Mutating a minibinder against a Zhongshania hemerythrin-like protein

The starting design is a helical minibinder of 71 residues, modelled with its first and third helices lying against the target, a hemerythrin-like domain-containing protein from Zhongshania. All structures here are computed, and every effect on binding is judged from those predictions rather than measured.

Target sequence: MQYLLDQLEQDHHRILQMMYSLSNELNHYSNGDNCTKILNILNYIRVYPEIWHHPTEDVLFNQLLSKPSISFKAVNELLKEHPHLEALSVELSGIYQECQSLESPPSHQTLQLSRHYCAKQISHIRAERNIFDAIKQRFNESDWHTVNEQLRANANRNTANNVTAVSLSPTSNDAQ

Starting binder sequence: GRQRLIDSKVDFMRPFEDASGAQPTVQAFARGARQRIEEAARAGATLDEIVDLAEASRLEFNLRLFNTFMQ

Folding the sequences together gives this model.
Amino acid sequence: MQYLLDQLEQDHHRILQMMYSLSNELNHYSNGDNCTKILNILNYIRVYPEIWHHPTEDVLFNQLLSKPSISFKAVNELLKEHPHLEALSVELSGIYQECQSLESPPSHQTLQLSRHYCAKQISHIRAERNIFDAIKQRFNESDWHTVNEQLRANANRNTANNVTAVSLSPTSNDAQ
Amino acid sequence: GRQRLIDSKVDFMRPFEDASGAQPTVQAFARGARQRIEEAARAGATLDEIVDLAEASRLEFNLRLFNTFMQ
Repeated sequence: MQYLLDQLEQDHHRILQMMYSLSNELNHYSNGDNCTKILNILNYIRVYPEIWHHPTEDVLFNQLLSKPSISFKAVNELLKEHPHLEALSVELSGIYQECQSLESPPSHQTLQLSRHYCAKQISHIRAERNIFDAIKQRFNESDWHTVNEQLRANANRNTANNVTAVSLSPTSNDAQ
Repeated sequence: GRQRLIDSKVDFMRPFEDASGAQPTVQAFARGARQRIEEAARAGATLDEIVDLAEASRLEFNLRLFNTFMQ
């Protein structure tokens, strides 16, 4: 059953909503603003999308690579992008958390890196649509069985340390 | 076993159960979801029923997280 792909596509809509919100914050950022919304967006991304969504896609993409495919290079590039995006979100989250703690604005370089991250995430999700279409066309029942077994194996791994470094409550910004 | 399956389905929620910075409603949901799945297992739920509960809990968790941070 392809319920999993529908769920991952729903995740893409939510991630895109967060990236559009992030882009808006970055475009209207001025010194004197706090970083609350930016940090909240990154904290969401570092929880469910990075803890569940990316590893689940990795299982699907690796299974697709085991089949004849027109776009082997594109699938490999998407797989490599997951740890890169995760490293960027960790770096940016740490910087913005420090900015919030010290009540200091982010540097211009930090804002540019954030814009790059936003654009990269949007481009990454757009590229995944074509790969999801290929999965829908090419996976048979044996492929879905293998995917389910791999997802169960992945679920046995404890991957909670990245989440313990993330603020799990939105920062309050009452007057802002 | 069954406990290992339960643990594997809820491990990503564990940091939220007791984290000092967790939003109270996210925290309460994470604790409740684990408890509900464990109670179903003790009551003799099949493996398929446990998987269904875990999947439903994960979907609801993501929705709650998104709504919490989108605001």

The binder's third helix supplies most of the interface. Its Arg58 hydrogen-bonds to target Gln7 and Tyr48, and its Asn62 to target Asp11 and Tyr44, while its Leu65, Phe66 and Phe69 gather around that same Tyr44. From the first helix, binder Phe12 and Phe16 meet target Tyr48 and Val47, respectively. Each step mutates one binder residue in the running best, which is at first this starting design.

Step 1. Binder Phe12 rests against the ring of target Tyr48. What happens when Phe12Leu puts a smaller hydrophobic side chain there? Result: The mutation is predicted to be beneficial and joins the running best. The binder shifts, and Leu12 only grazes target Trp52. Binder Phe16 gains target Tyr48 and Ile51, binder Ala19 reaches target Val47, and first-helix contacts with target Val163 and Leu168 are lost. Removing bulk may let this helix settle against the target's hydrophobic patch.

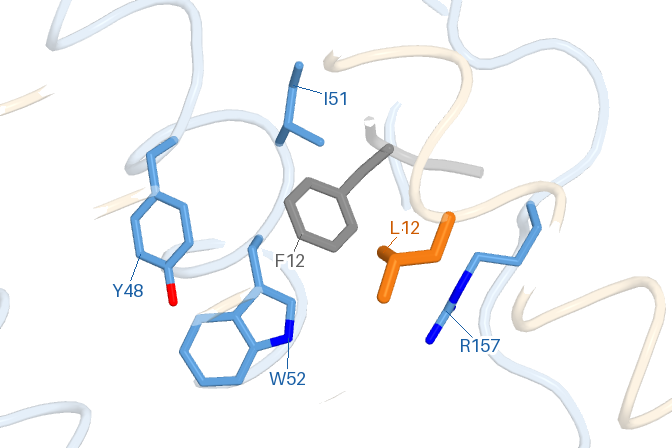
Phe12Leu is shown with the old side chain in gray, the new one in orange, and target Tyr48, Ile51, Trp52 and Arg157 in blue. Only one of the repeated predictions is pictured each time, with dashes for its possible hydrogen bonds; the text counts only contacts that most of the models share.

Step 2. Binder Pro15, in the first helix, now lies against target Ile51. How does the design fare with Pro15Lys? Result: This change is predicted to be strongly beneficial, and it is carried forward. Lys15 still meets Ile51, but the pose moves, bringing binder Leu12 onto target Trp52 and costing binder Asn62 its hydrogen bond to target Asp11. Proline lacks the backbone NH that helices use for hydrogen bonding, so the gain plausibly comes from a more regular helix.

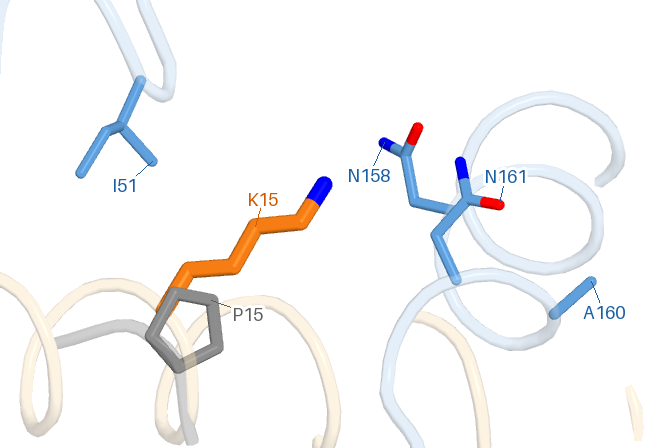
Pro15Lys is shown with target Ile51, Asn158, Ala160 and Asn161.

Step 3. On the third helix, binder Leu65 sits against target Tyr44 and Val47. What does an aromatic ring do here, in Leu65Phe? Result: The predicted effect is neutral, so leucine stays. Phe65 has the same partners in a shifted pose. Binder Phe69 gains target Met18 and Ile41 but leaves Asn43, and binder Met70 loses target Met18. These gains and losses may cancel.

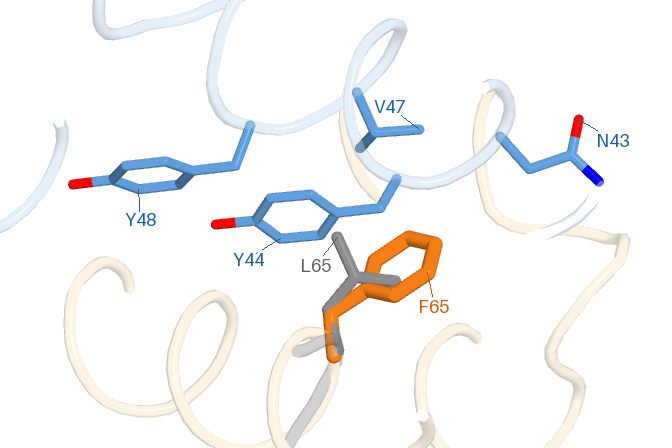
Leu65Phe appears with target Asn43, Tyr44, Val47 and Tyr48.

Step 4. Near the end of the third helix, binder Phe69 contacts target Asn40, Asn43 and Tyr44. What follows from Phe69Ile? Result: Isoleucine is predicted to be beneficial and enters the running best. It keeps target Asn40 and Tyr44 while exchanging Asn43 for Met18. A compact, branched side chain may fit better between the methionine and the tyrosine, and methionine is a more natural hydrophobic partner than asparagine.

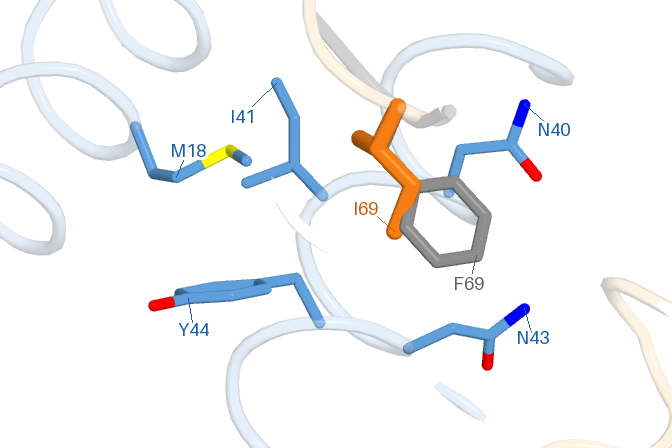
Phe69Ile is drawn with target Met18, Asn40, Ile41, Asn43 and Tyr44.

Step 5. Binder Leu63, also on the third helix, just brushes target Arg14. What comes of placing a negative charge there with Leu63Asp? Result: The mutation is predicted to be neutral and is set aside. Asp63 forms a salt bridge with Arg14, and binder Ser8 gains a hydrogen bond to the backbone of target Arg152. The attraction may only repay the cost of taking these polar groups out of water.

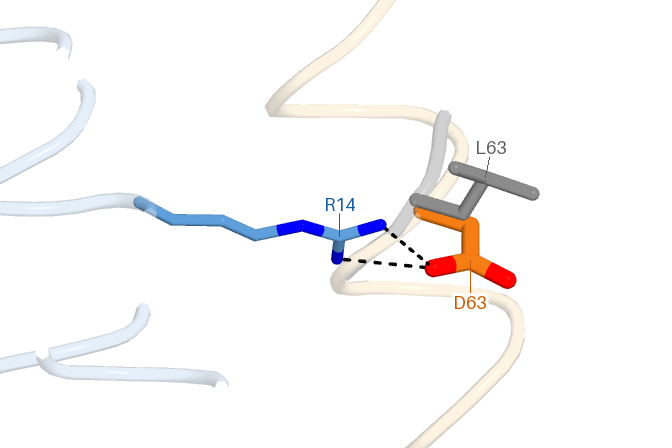
Leu63Asp is shown with target Arg14.

Step 6. Earlier in the third helix, binder Val51 has no consistent contact with the target. How does the longer, charged side chain of Val51Glu compare? Result: It is predicted to be neutral, and valine remains. Glu51 makes a salt bridge with target Arg152, but an ion pair at the edge of an interface is probably screened by water and may add little.

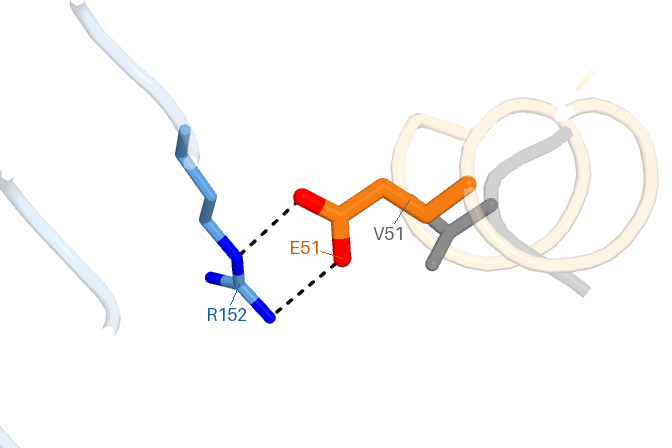
Val51Glu appears with target Arg152.

Step 7. Binder Leu12 now leans on target Trp52. With positions 15 and 69 changed, what happens if Leu12Phe restores the original ring? Result: The reversal is predicted to be deleterious, so the running best keeps Leu12. Phe12 contacts target Ile51 as well as Trp52, so lost contacts do not explain the outcome. Together with step 1, this suggests that the rigid ring fits the site less well than leucine.

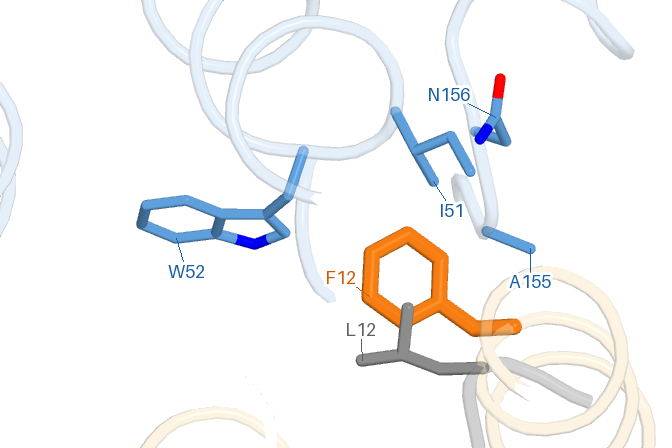
Leu12Phe is drawn with target Ile51, Trp52, Ala155 and Asn156.

Step 8. Binder Asp48, on the third helix, makes no lasting contact with the target. Does removing its charge through Asp48Gln matter? Result: The prediction is neutral, leaving the running best unchanged. Gln48 finds no regular partner either, which suggests that this position lies outside the working interface.

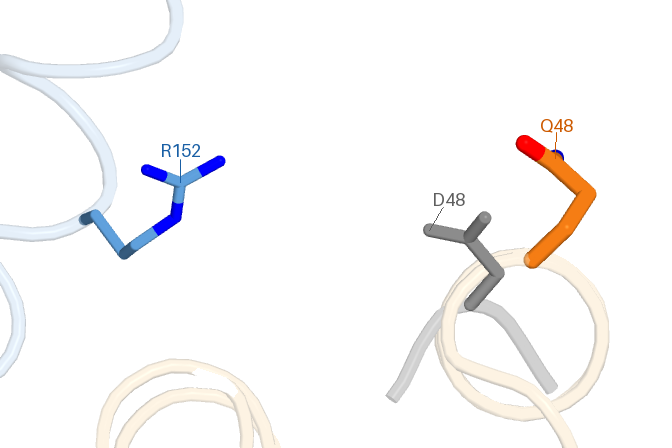
Asp48Gln is shown with target Arg152.

Step 9. Binder Leu65 still lies against target Tyr44 and Val47. What is the effect of shortening it with Leu65Val? Result: Valine is predicted to be deleterious and is not kept. It retains both partners, and binder Phe61 gains target Tyr48, but binder Ile69 loses target Tyr44. Valine's shorter reach and lower preference for helices may disturb the packing around that tyrosine.

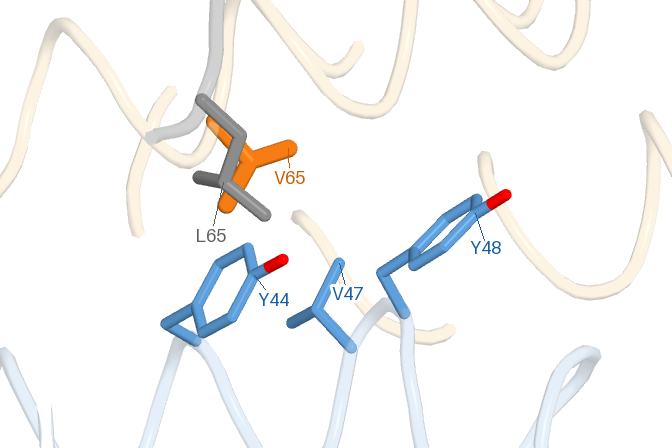
Leu65Val appears with target Tyr44, Val47 and Tyr48.

Step 10. Binder Leu63 has only a glancing contact with target Arg14. What changes when Leu63Phe offers the arginine an aromatic ring? Result: The substitution is predicted to be neutral, and Leu63 stays. Rings can stack against arginine, but Phe63 merely skims it. With leucine, aspartate and phenylalanine faring alike, this position appears to contribute little.

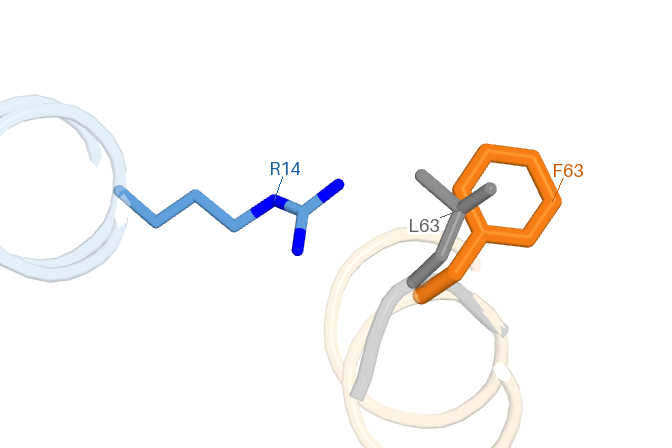
Leu63Phe is drawn with target Arg14.

Step 11. Target Tyr44 and Val47 are the partners of binder Leu65. How does the site respond to the largest side chain, in Leu65Trp? Result: A neutral effect is predicted, so tryptophan is not adopted. Trp65 keeps those partners and adds target Asn43. Binder Ala22, Phe61 and Asn62 gain packing against target Asn43, Tyr48 and Tyr44, respectively, while binder Phe66 loses target Tyr44. The site seems to make room by rearranging, with no net gain.

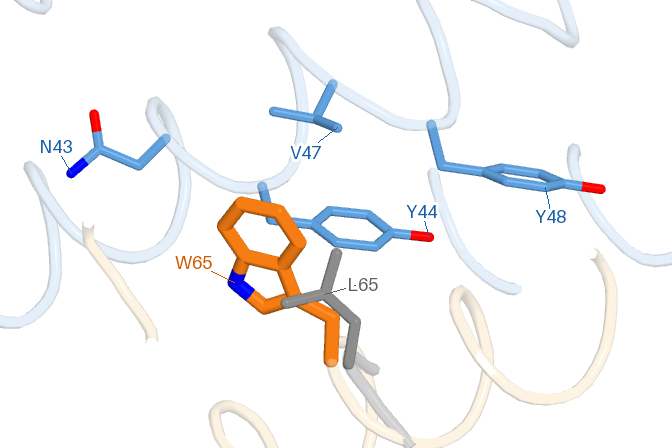
Leu65Trp is shown with target Asn43, Tyr44, Val47 and Tyr48.

Step 12. At the tip of the third helix, binder Met70 touches target Met18. What does the polar replacement Met70Gln do? Result: It is predicted to be neutral, and methionine is retained. Gln70 makes only faint contact with target Gln17, Met18, Ser21 and Lys37. Hydrophobic packing this near the end of the chain is probably dispensable.

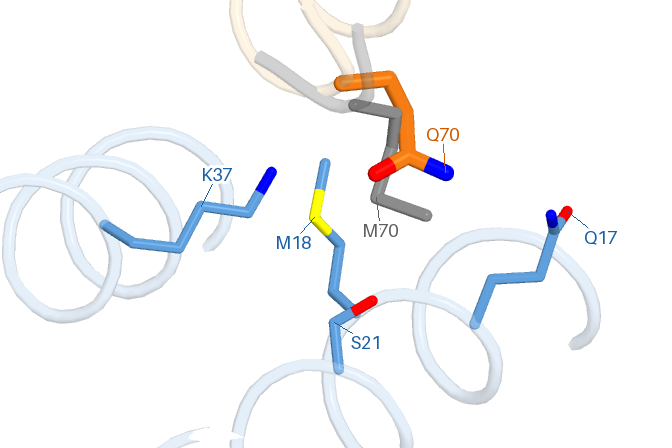
Met70Gln appears with target Gln17, Met18, Ser21 and Lys37.

Step 13. Binder Asp11, in the first helix, scarcely reaches target Asn156. What if Asp11Glu carries the same charge on a longer side chain? Result: The extra length is predicted to be neutral, and Asp11 stays. Glu11 has no persistent target contact, so the original light touch likely mattered little.

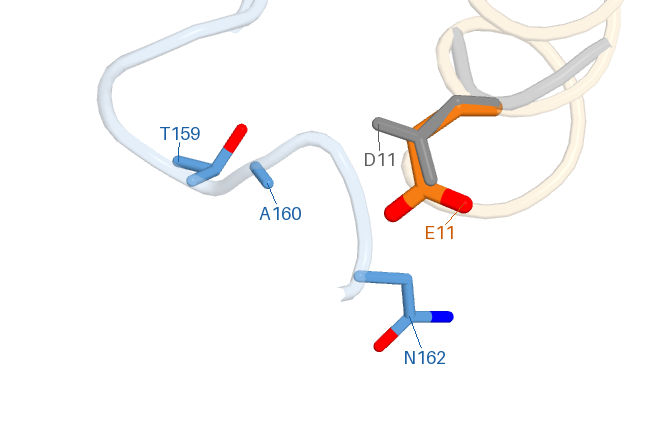
Asp11Glu is shown with target Thr159, Ala160 and Asn162, with the old binder laid onto the new pose.

Step 14. Binder Lys15 lies along target Ile51. How does Lys15Asn, which shortens the side chain and removes its charge, affect the design? Result: The exchange is predicted to be neutral, and the running best keeps lysine. Asn15 also contacts Ile51. This supports the idea that the large gain in step 2 comes from removing proline, more than from lysine's charge or length.

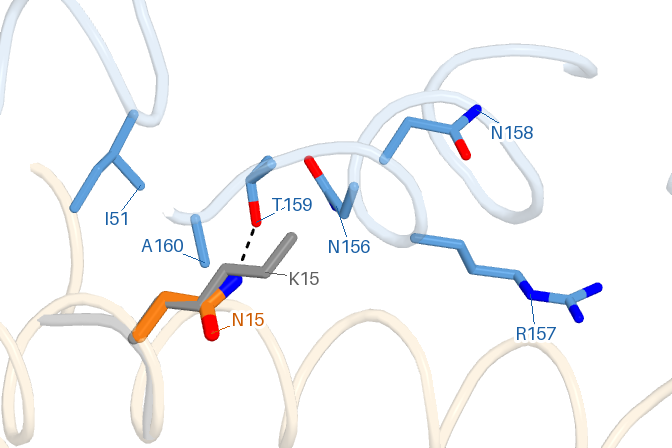
Lys15Asn is drawn with target Ile51 and the stretch from Asn156 to Ala160.

Step 15. Binder Leu65 presents a branched side chain to target Tyr44 and Val47. What happens with an unbranched, flexible one, in Leu65Met? Result: Methionine is predicted to be neutral and is not carried forward. It meets the same residues, while binder Ile69 gains target Ile41. Like phenylalanine and tryptophan, it probably supplies the reach that valine lacks.

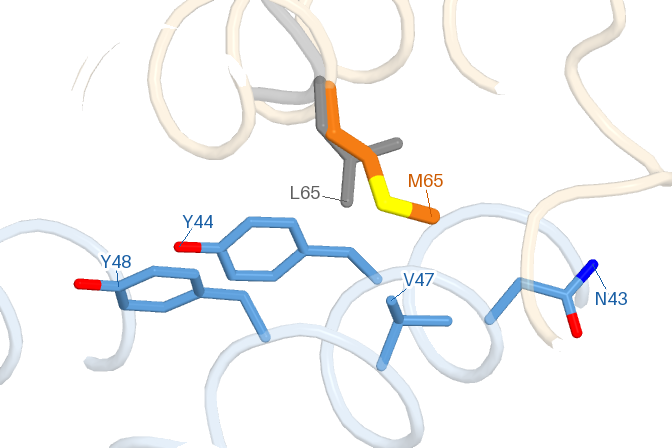
Leu65Met appears with target Asn43, Tyr44, Val47 and Tyr48.

The best design overall combines Phe12Leu, Pro15Lys and Phe69Ile. It is predicted to be far better than the start, and its interface is modelled with confidence.

Final binder sequence: GRQRLIDSKVDLMRKFEDASGAQPTVQAFARGARQRIEEAARAGATLDEIVDLAEASRLEFNLRLFNTIMQ

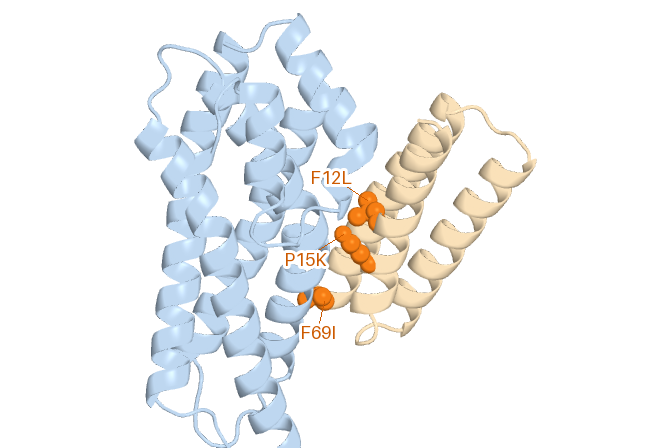
The whole final complex shows the target in pale blue and the binder in pale orange, with side chains that differ from the start as orange spheres.

The predictions favor a binder that covers the target's helical patch of Tyr44, Val47, Tyr48, Ile51 and Trp52 with hydrophobic side chains. Binder Leu12, Phe16 and Ala19 do this from the first helix, and Phe61 and Leu65 from the third, while binder Phe66 and Ile69 span target Tyr44 and Met18. Hydrogen bonds run from binder Arg58 to target Gln7 and Tyr48, and from binder Asn62 to target Tyr44, although no mutation tests their worth.

Among the binder variants compared, the predictions prefer aliphatic side chains to phenylalanine at two positions: leucine at 12 and isoleucine at 69. Position 15 accepts lysine or asparagine, and position 65 suits a hydrophobic residue of about leucine's size or larger. Peripheral salt bridges to target Arg14 or Arg152 bring no predicted advantage. The choices to avoid are phenylalanine at 12 or 69, valine at 65 and, above all, proline at 15 in the first helix.